Editing a minibinder against a Sphingomonas TonB C-terminal domain-containing protein

The starting design was a 67-residue, three-helix minibinder lying across a mostly helical face of its target, a TonB C-terminal domain-containing protein from Sphingomonas. All structures and outcomes here were predicted by a model, and none was measured.

Target sequence (possibly one domain of the protein): MMALALQAAAVAPDVGPPRDWSALAPLPFTTQPDYPASLSSFVEDEVKAGHCVPPKRVDGLSQVDISLAVLIVPGGSVKRIVPQAIDCPTVEQYSAGLILKMSRDNIKASPATDTWYRTSMTFTWGK

Starting binder: QELSFEELEKIFIEFIEEVLKENGVEIKSEEDKKEIYKILRKMFLDLIEDEEDPEEFVIQFISRFSR

In silico complex, binder last:
């Protein structure tokens, strides 16, 4: 009775993602999220306020990219989301919140054990 | 234990303010406080738009460990 309980592995709630995200599989959505352009206005405001790194220029538009690591448990539920540190703490949390919102009941992966995936967000503004 | 929209907003904003503090962001003036509040309110509104269960979303967001 007690001996069987001693074999149970403790799951640490704060296990971080691997340092190298390039090896992580892409997070597979059941339905690909649609990211309305209005979501970029928050990021634009943070850049203009000096709370984020300068955007890059892509095809005459301003752009900020961020990667996120997402921990999926067996059964396909999201356990944790860790945004890439891009020196934009508000945008990092905003991106994590957007991924959480878009991942709820929308992940078609069911790994055998808790598994990290990667995904990304791109914010574009400037017309 | 049903929370109002305003209570959820407060919980969310206080959480993000804690994250900002942990990342070394200091709010030094009353003008900065007002501006940060507006920013975090906009973040909250964008995140909960069209959410069927805003309370569950906020709980999941601040926990980061499970659904």
């Amino acid at each position: 009775m007690m001996a069987l309980a001693l074999q149970a592995a403790a799951v640490a709630p704060d296990v971080g993602p691997p340092r190298d995200w390039s090896a992580l599989a892409p997070l597979p959505f059941t339905t690909q999220p649609d990211y309305p352009a209005s979501l970029s206005s928050f990021v634009e405001d943070e850049v203009k306020a000096g709370h984020c790194v300068p955007p890059k220029r892509v095809d005459g538009l301003s752009q900020v990219d961020i990667s996120l690591a997402v921990l999926i448990v067996p059964g396909g539920s999201v356990k944790r989301i860790v945004p890439q540190a891009i020196d934009c703490p508000t945008v990092e949390q905003y991106s994590a919140g957007l991924i959480l919102k878009m991942s709820r009941d929308n992940i078609k992966a069911s790994p055998a054990t808790d598994t990290w995936y990667r995904t990304s967000m791109t914010f574009t503004w400037g017309k | 234990q049903e929370l109002s929209f305003e209570e959820l907003e407060k919980i969310f904003i206080e959480f993000i303010e804690e994250v900002l503090k942990e990342n070394g962001v200091e709010i030094k003036s009353e003008e900065d406080k007002k501006e940060i509040y507006k920013i975090l309110r906009k973040m909250f509104l964008d995140l909960i738009e069209d959410e069927e269960d805003p309370e569950e979303f906020v709980i999941q967001f601040i926990s980061r460990f499970s659904r």

The binder's first helix and the loop after it covered target Pro89, Thr90 and Gln93. Its second helix ran over target Phe42, Glu46, Tyr94, Gly97 and Leu98. The next loop and the third helix met target Gly97, Leu100, Lys101 and Arg104. All edits were to the binder, and each round was compared with the working design, meaning the best one so far.

Round 1. E51I replaced a loop glutamate that formed salt bridges with target Lys101 and Arg104. The calculation strongly disfavored it, and the variant could not be placed on the target with confidence. Isoleucine cannot pair with either positive charge, so the loop had probably lost an electrostatic anchor.

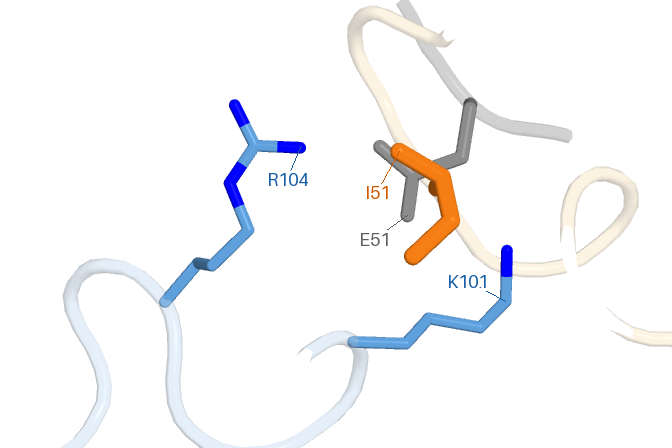
E51I laid onto the earlier design's pose near target Lys101 and Arg104, with the old side chain gray, the new one orange and target residues blue. These views use one predicted model apiece and draw its polar contacts as dashes; the text counts only contacts that most of the models share.

Round 2. N23K+R64A changed an asparagine resting on target Pro89 and an arginine that only grazed target Lys79, Arg80 and Ile81. The pair outperformed the start in silico and became the working design. Lys23 kept Pro89, reached Gln93 and formed a salt bridge with target Glu92, while Ala64 made a backbone-to-backbone hydrogen bond with Ile81. Adding a complementary charge and removing an arginine beside a basic strand could both have helped, but their shares were not separated.

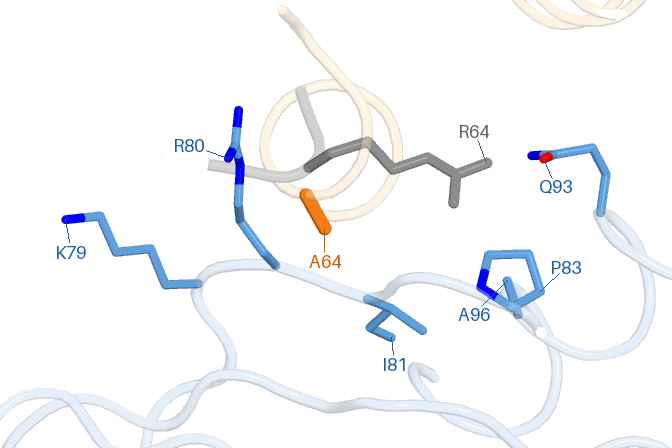
R64A with target Lys79, Arg80, Ile81 and Pro83.

Round 3. V19Y+K23I altered a valine lying against target Gln93 and the lysine that touched target Pro89, Glu92 and Gln93. The change was predicted to be tolerated, with no gain, and was not kept. Tyr19 still met Gln93, Ile23 held only Pro89, and binder Leu20 and Val25 lost their contacts. The Glu92 salt bridge thus seemed dispensable, at least alongside Tyr19.

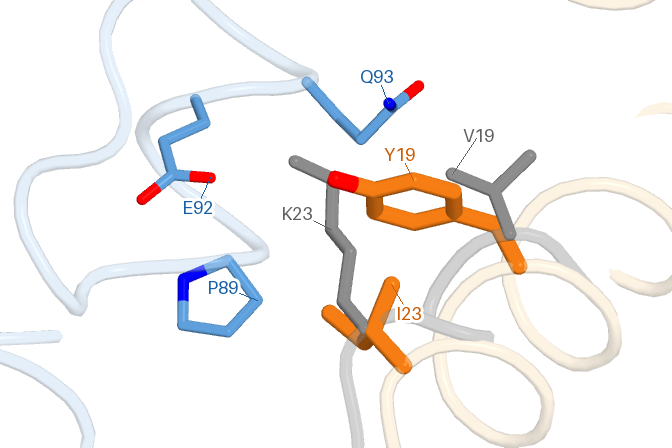
V19Y+K23I with target Pro89, Glu92 and Gln93.

Round 4. K23N+M43L reverted the same lysine and swapped a methionine nestled among target Phe42, Thr90, Gln93 and Tyr94. This variant underperformed in silico. Asn23 made no lasting contact, Leu43 touched only Phe42 and Tyr94, and the hydrogen bonds from binder Asp46 and Glu49 disappeared. Thinner contact at both sites may have added up, though neither edit could be blamed individually.

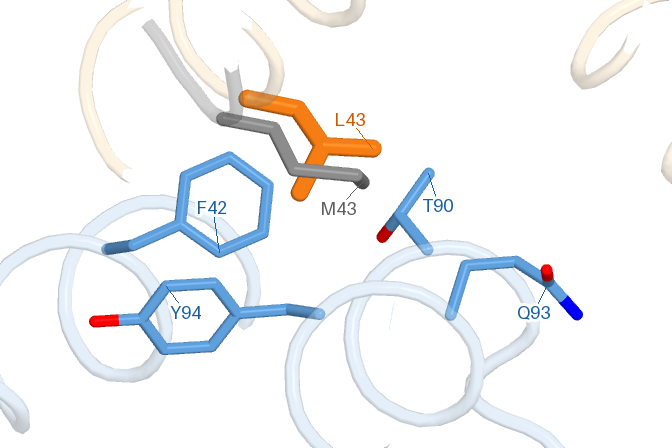
M43L with target Phe42, Thr90, Gln93 and Tyr94.

Round 5. M43I changed only that methionine, in its site among target Phe42, Thr90, Gln93 and Tyr94. The calculation showed no real preference, so Met43 stayed. Like leucine, isoleucine reached just Phe42 and Tyr94, but here binder Ile39 picked up Thr90. A shorter aliphatic residue could apparently serve, so leucine's reduced reach alone was unlikely to explain round 4.

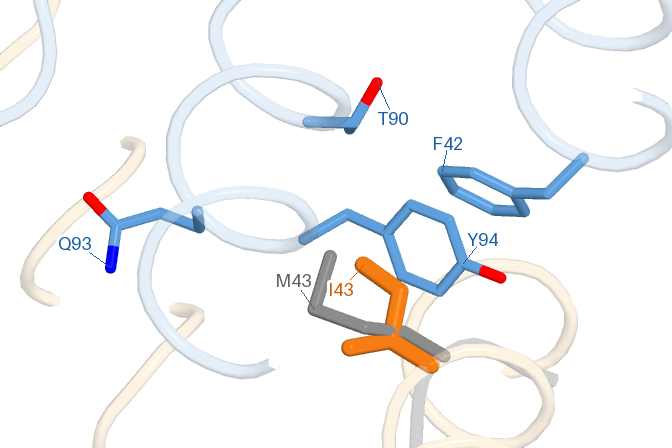
M43I with target Phe42, Thr90, Gln93 and Tyr94.

Round 6. M43Y+E56Q replaced the methionine again, along with a third-helix glutamate paired with target Arg104. The combination was predicted to be severely damaging. Tyr43 touched Phe42, Gln93 and Tyr94 and hydrogen-bonded to the target backbone, but Gln56 found no stable partner. The lost salt bridge, a rigid ring in the middle of the interface, or both might have outweighed the new bonds.

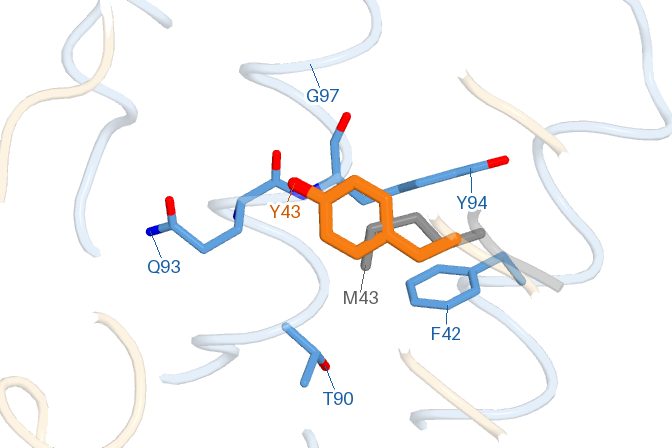
M43Y with target Phe42, Thr90, Gln93, Tyr94 and Gly97.

Round 7. E49D shortened a loop residue whose backbone hydrogen-bonded to target Lys101. It was neutral in silico and was not carried forward. Asp49 made the same bond and kept the negative charge, and a main-chain contact would be expected to care little about side-chain length.

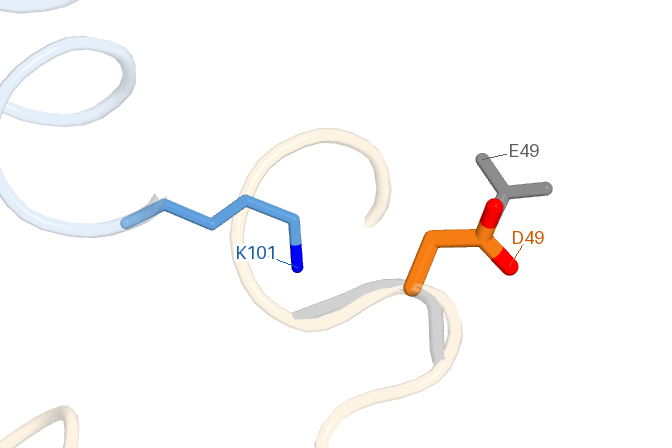
E49D with target Lys101.

Round 8. L47W+S63Q changed a leucine that lay on target Gly97 and Leu98, with a backbone bond to Lys101, and a serine at the fringe near target Lys79. The variant underperformed by a wide margin in silico. Gln63 remained peripheral. Trp47 spread onto Gln93 and Tyr94, yet binder Glu49 lost its bond to Lys101, and Lys23 and Gln60 also lost contacts. The bulky indole may have nudged its neighbors off the target, although it was not tried alone.

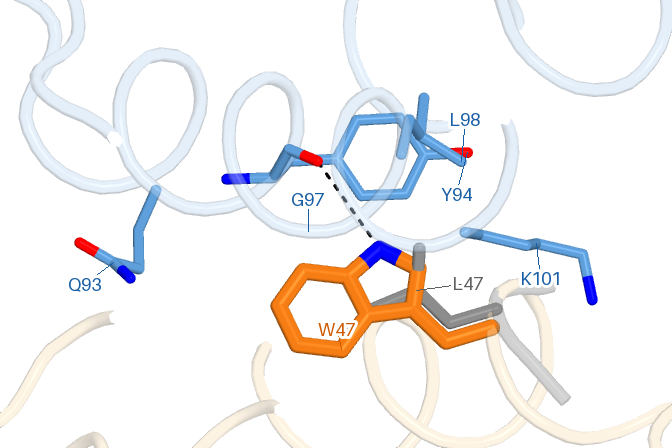
L47W with target Gln93, Tyr94, Gly97, Leu98 and Lys101.

Round 9. D46I+Q60I removed two hydrogen-bonding side chains, one engaging target Tyr94 and the other target Arg104. The edits were predicted to be tolerated but brought no advantage, and the working design stood. Ile46 settled against target Phe42 and Tyr94, and Ile60 against Leu100. Nonpolar contact plausibly made up for the lost bonds.

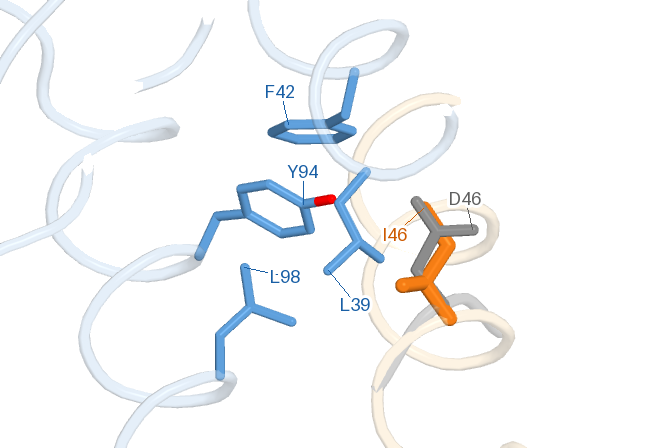
D46I with target Leu39, Phe42, Tyr94 and Leu98.

Round 10. I39A trimmed a second-helix side chain that leaned on target Phe42 and Glu46. The calculation was indifferent, and Ile39 was retained. Alanine only brushed those residues, which suggested that this contact contributed little.

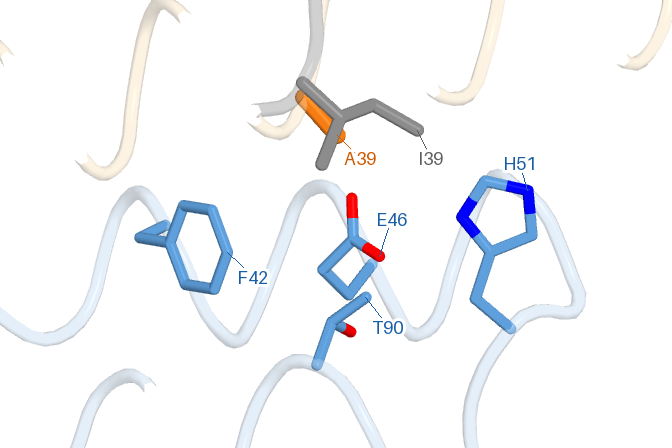
I39A with target Phe42, Glu46, His51 and Thr90.

Round 11. I39Y+M43L changed that isoleucine, next to target Phe42 and Glu46, and the methionine spanning Phe42, Thr90, Gln93 and Tyr94. The pair was heavily disfavored by the calculation. Tyr39 left Phe42 and lay along target Glu46, Ala49 and His51, while Leu43 again met only Phe42 and Tyr94. Binder Leu20 lost Thr90 and Asp46 lost its Tyr94 bond. The large ring may have shifted the helix, but leucine had now appeared in two setbacks and could have shared responsibility.

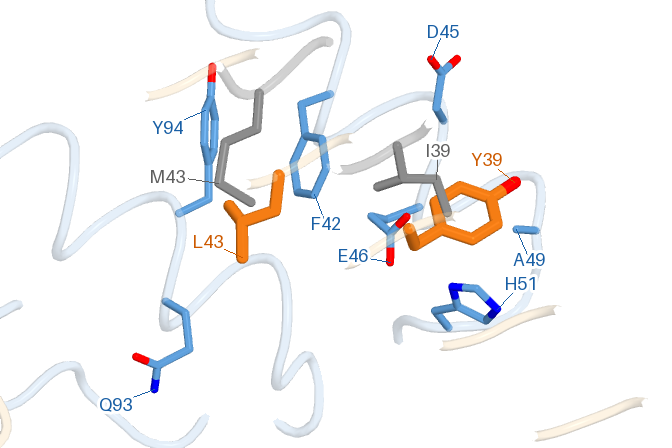
I39Y+M43L with target Phe42, Glu46, Ala49, His51 and Tyr94.

Round 12. F57D+F61N put small polar residues in place of two phenylalanines, the first against target Leu100, Lys101 and Arg104, the second against Gly97 and Leu100. The predicted damage was large, and no reliable binding pose emerged. Glycine leaves room on a helix surface for a partner's hydrophobic side chains, and aspartate and asparagine would cover this patch poorly. The binder's own core may also have suffered.

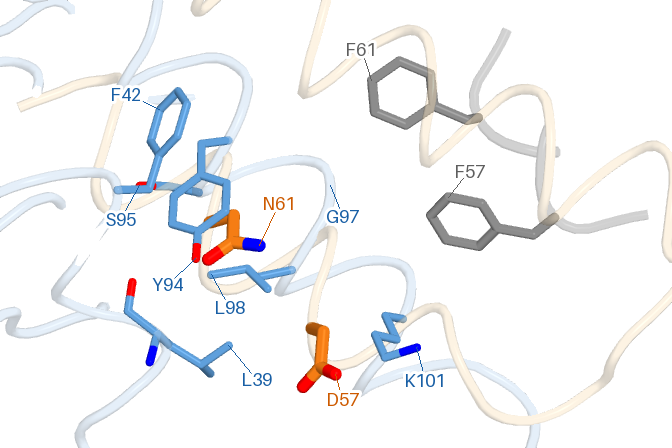
F57D+F61N laid onto the earlier design's pose, with target Tyr94, Gly97, Leu98 and Lys101.

Round 13. L47M exchanged the leucine over target Gly97 and Leu98, whose backbone bonded to Lys101. It performed on a par with the working design in silico and was set aside. Met47 touched Tyr94 and Gly97 and preserved the backbone bond, so a flexible hydrophobic residue of similar size seemed to fit equally well.

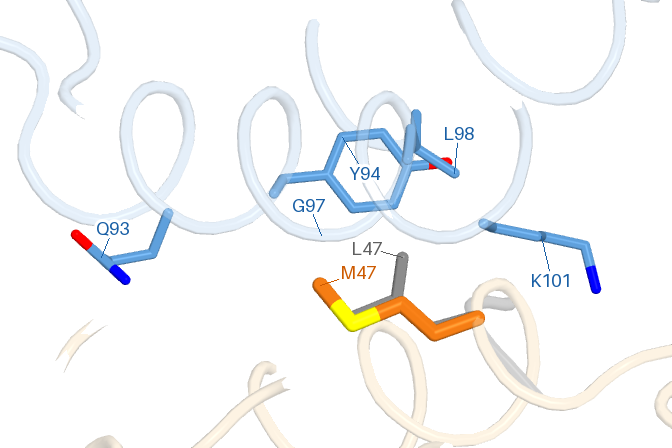
L47M with target Gln93, Tyr94, Gly97, Leu98 and Lys101.

Round 14. S63D placed a negative charge where serine had skimmed target Lys79. The prediction was essentially unchanged, and the serine stayed. Binder Arg67 gained contact with target Arg80, but Asp63 formed no salt bridge, probably because it sat too far out.

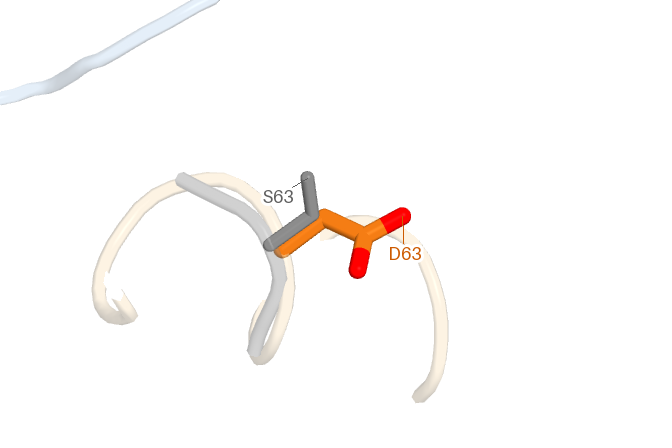
S63D, with no target residue close enough to be drawn.

Round 15. I16N replaced a first-helix isoleucine that by then scarcely reached target Gln93. It was predicted to be advantageous and joined the working design. Asn16 hydrogen-bonded to Gln93, and binder Ile39, Leu47 and Gln60 gained contact with target Thr90, Tyr94 and Leu100, respectively. Binder Asp46 let go of Tyr94, and Glu51 of Lys101. Matching an amide with an amide likely suited this spot better than a loosely placed hydrophobe, and the small resettling may have contributed.

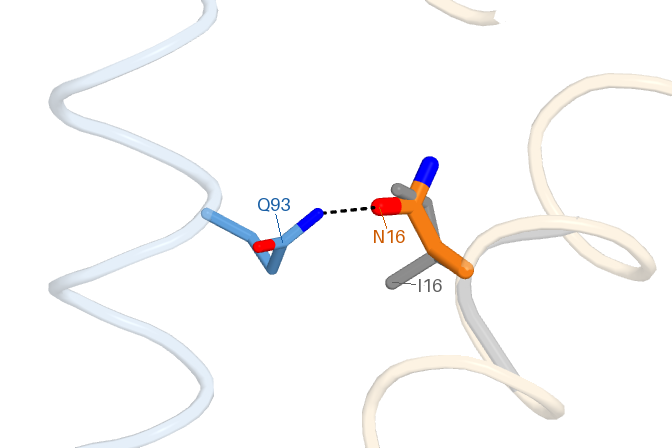
I16N with target Gln93.

Round 16. S63A+R67Q altered the serine near target Lys79 and the terminal arginine, which lightly touched target Val15 and Arg80. The calculation neither favored nor disfavored the pair, and it was dropped. Both new residues remained at the margin, where side-chain identity appeared to matter little.

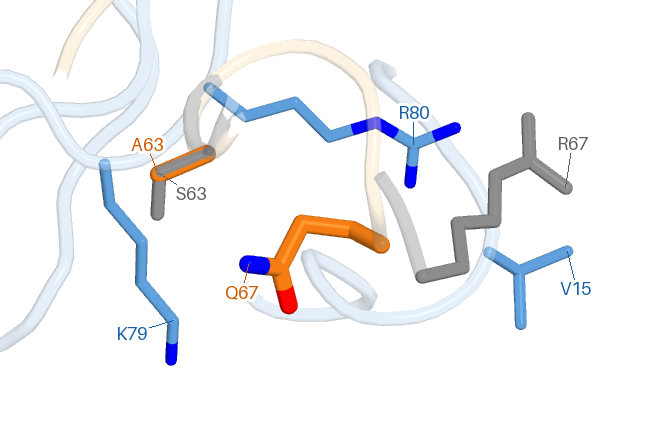
S63A+R67Q with target Val15, Lys79 and Arg80.

Round 17. L47E+A64G changed the leucine now covering target Tyr94, Gly97 and Leu98, and the alanine beside target Arg80. The variant badly underperformed in silico, with no trustworthy pose. Glutamate would have brought a charge onto a nonpolar patch, and glycine could have loosened the end of the third helix. Either might account for the result.

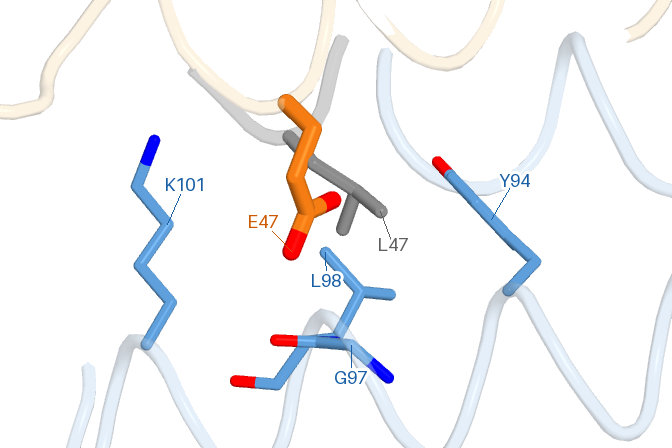
L47E laid onto the earlier design's pose, with target Tyr94, Gly97, Leu98 and Lys101.

Round 18. E35L+F57I replaced a glutamate just within reach of target His51 and the phenylalanine on target Gly97, Leu100 and Lys101. The pair was predicted to be tolerated, without improvement, and was not adopted. Leu35 rested against His51 and Ile57 against Lys101 and Arg104. Binder Asp46 and Glu51 regained their earlier bonds, while Leu47 lost Tyr94 and Leu98. An aromatic ring seemed optional at position 57, at least with Phe61 intact and Leu35 present.

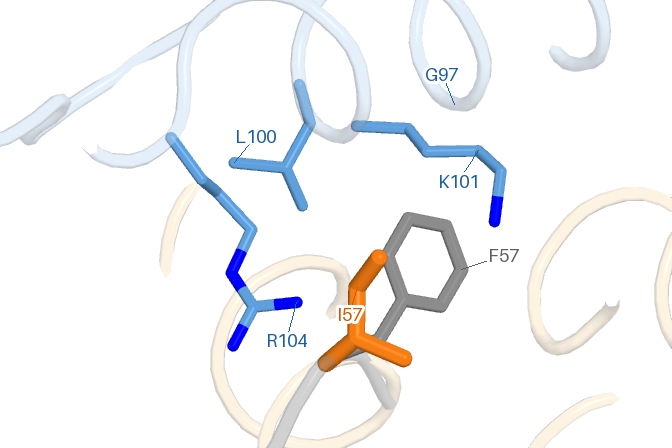
F57I with target Gly97, Leu100, Lys101 and Arg104.

The best design overall came from round 15 and carried I16N+N23K+R64A. It far outperformed the start in silico, and its interface was predicted with confidence.

Final binder: QELSFEELEKIFIEFNEEVLKEKGVEIKSEEDKKEIYKILRKMFLDLIEDEEDPEEFVIQFISAFSR

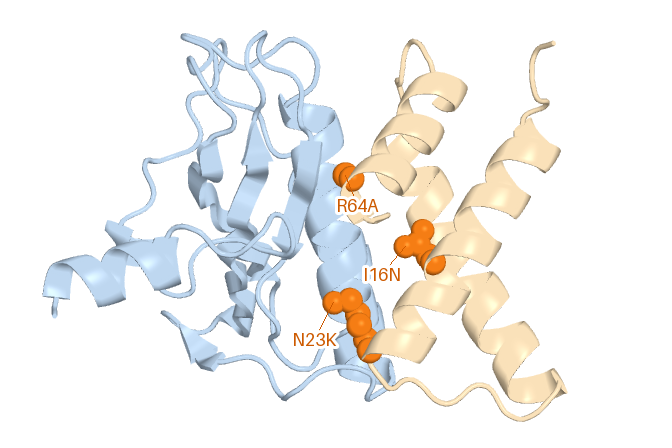
The whole final complex, with the target pale blue, the binder pale orange and the side chains that differ from the start as orange spheres.

For this target, the predictions favored a hydrophobic center of moderate bulk. Methionine or isoleucine suited binder position 43, against target Phe42 and Tyr94, and leucine or methionine suited position 47, over target Gly97. Positions 57 and 61 appeared to need nonpolar side chains around target Gly97, Leu100 and Lys101, as the two phenylalanines provided.

Around that center, the calculation favored complementary polar groups. The clearest cases were glutamate at binder position 51, facing target Arg104, and asparagine at 16, bonding to target Gln93. Glu56, also paired with Arg104, looked worth keeping. Lysine at 23 near target Glu92 and alanine at 64 beside the basic strand were favored as a pair. Binder positions 46, 60, 63 and 67 were forgiving in the combinations tried, as were a shorter acid at 49 and alanine at 39.

The predictions argued against removing the acid at 51 and against making both 57 and 61 polar. Large aromatics at 39, 43 or 47, leucine at 43, and glutamate at 47 with glycine at 64 also occurred only in disfavored variants, though each of those substitutions was tested alongside another edit.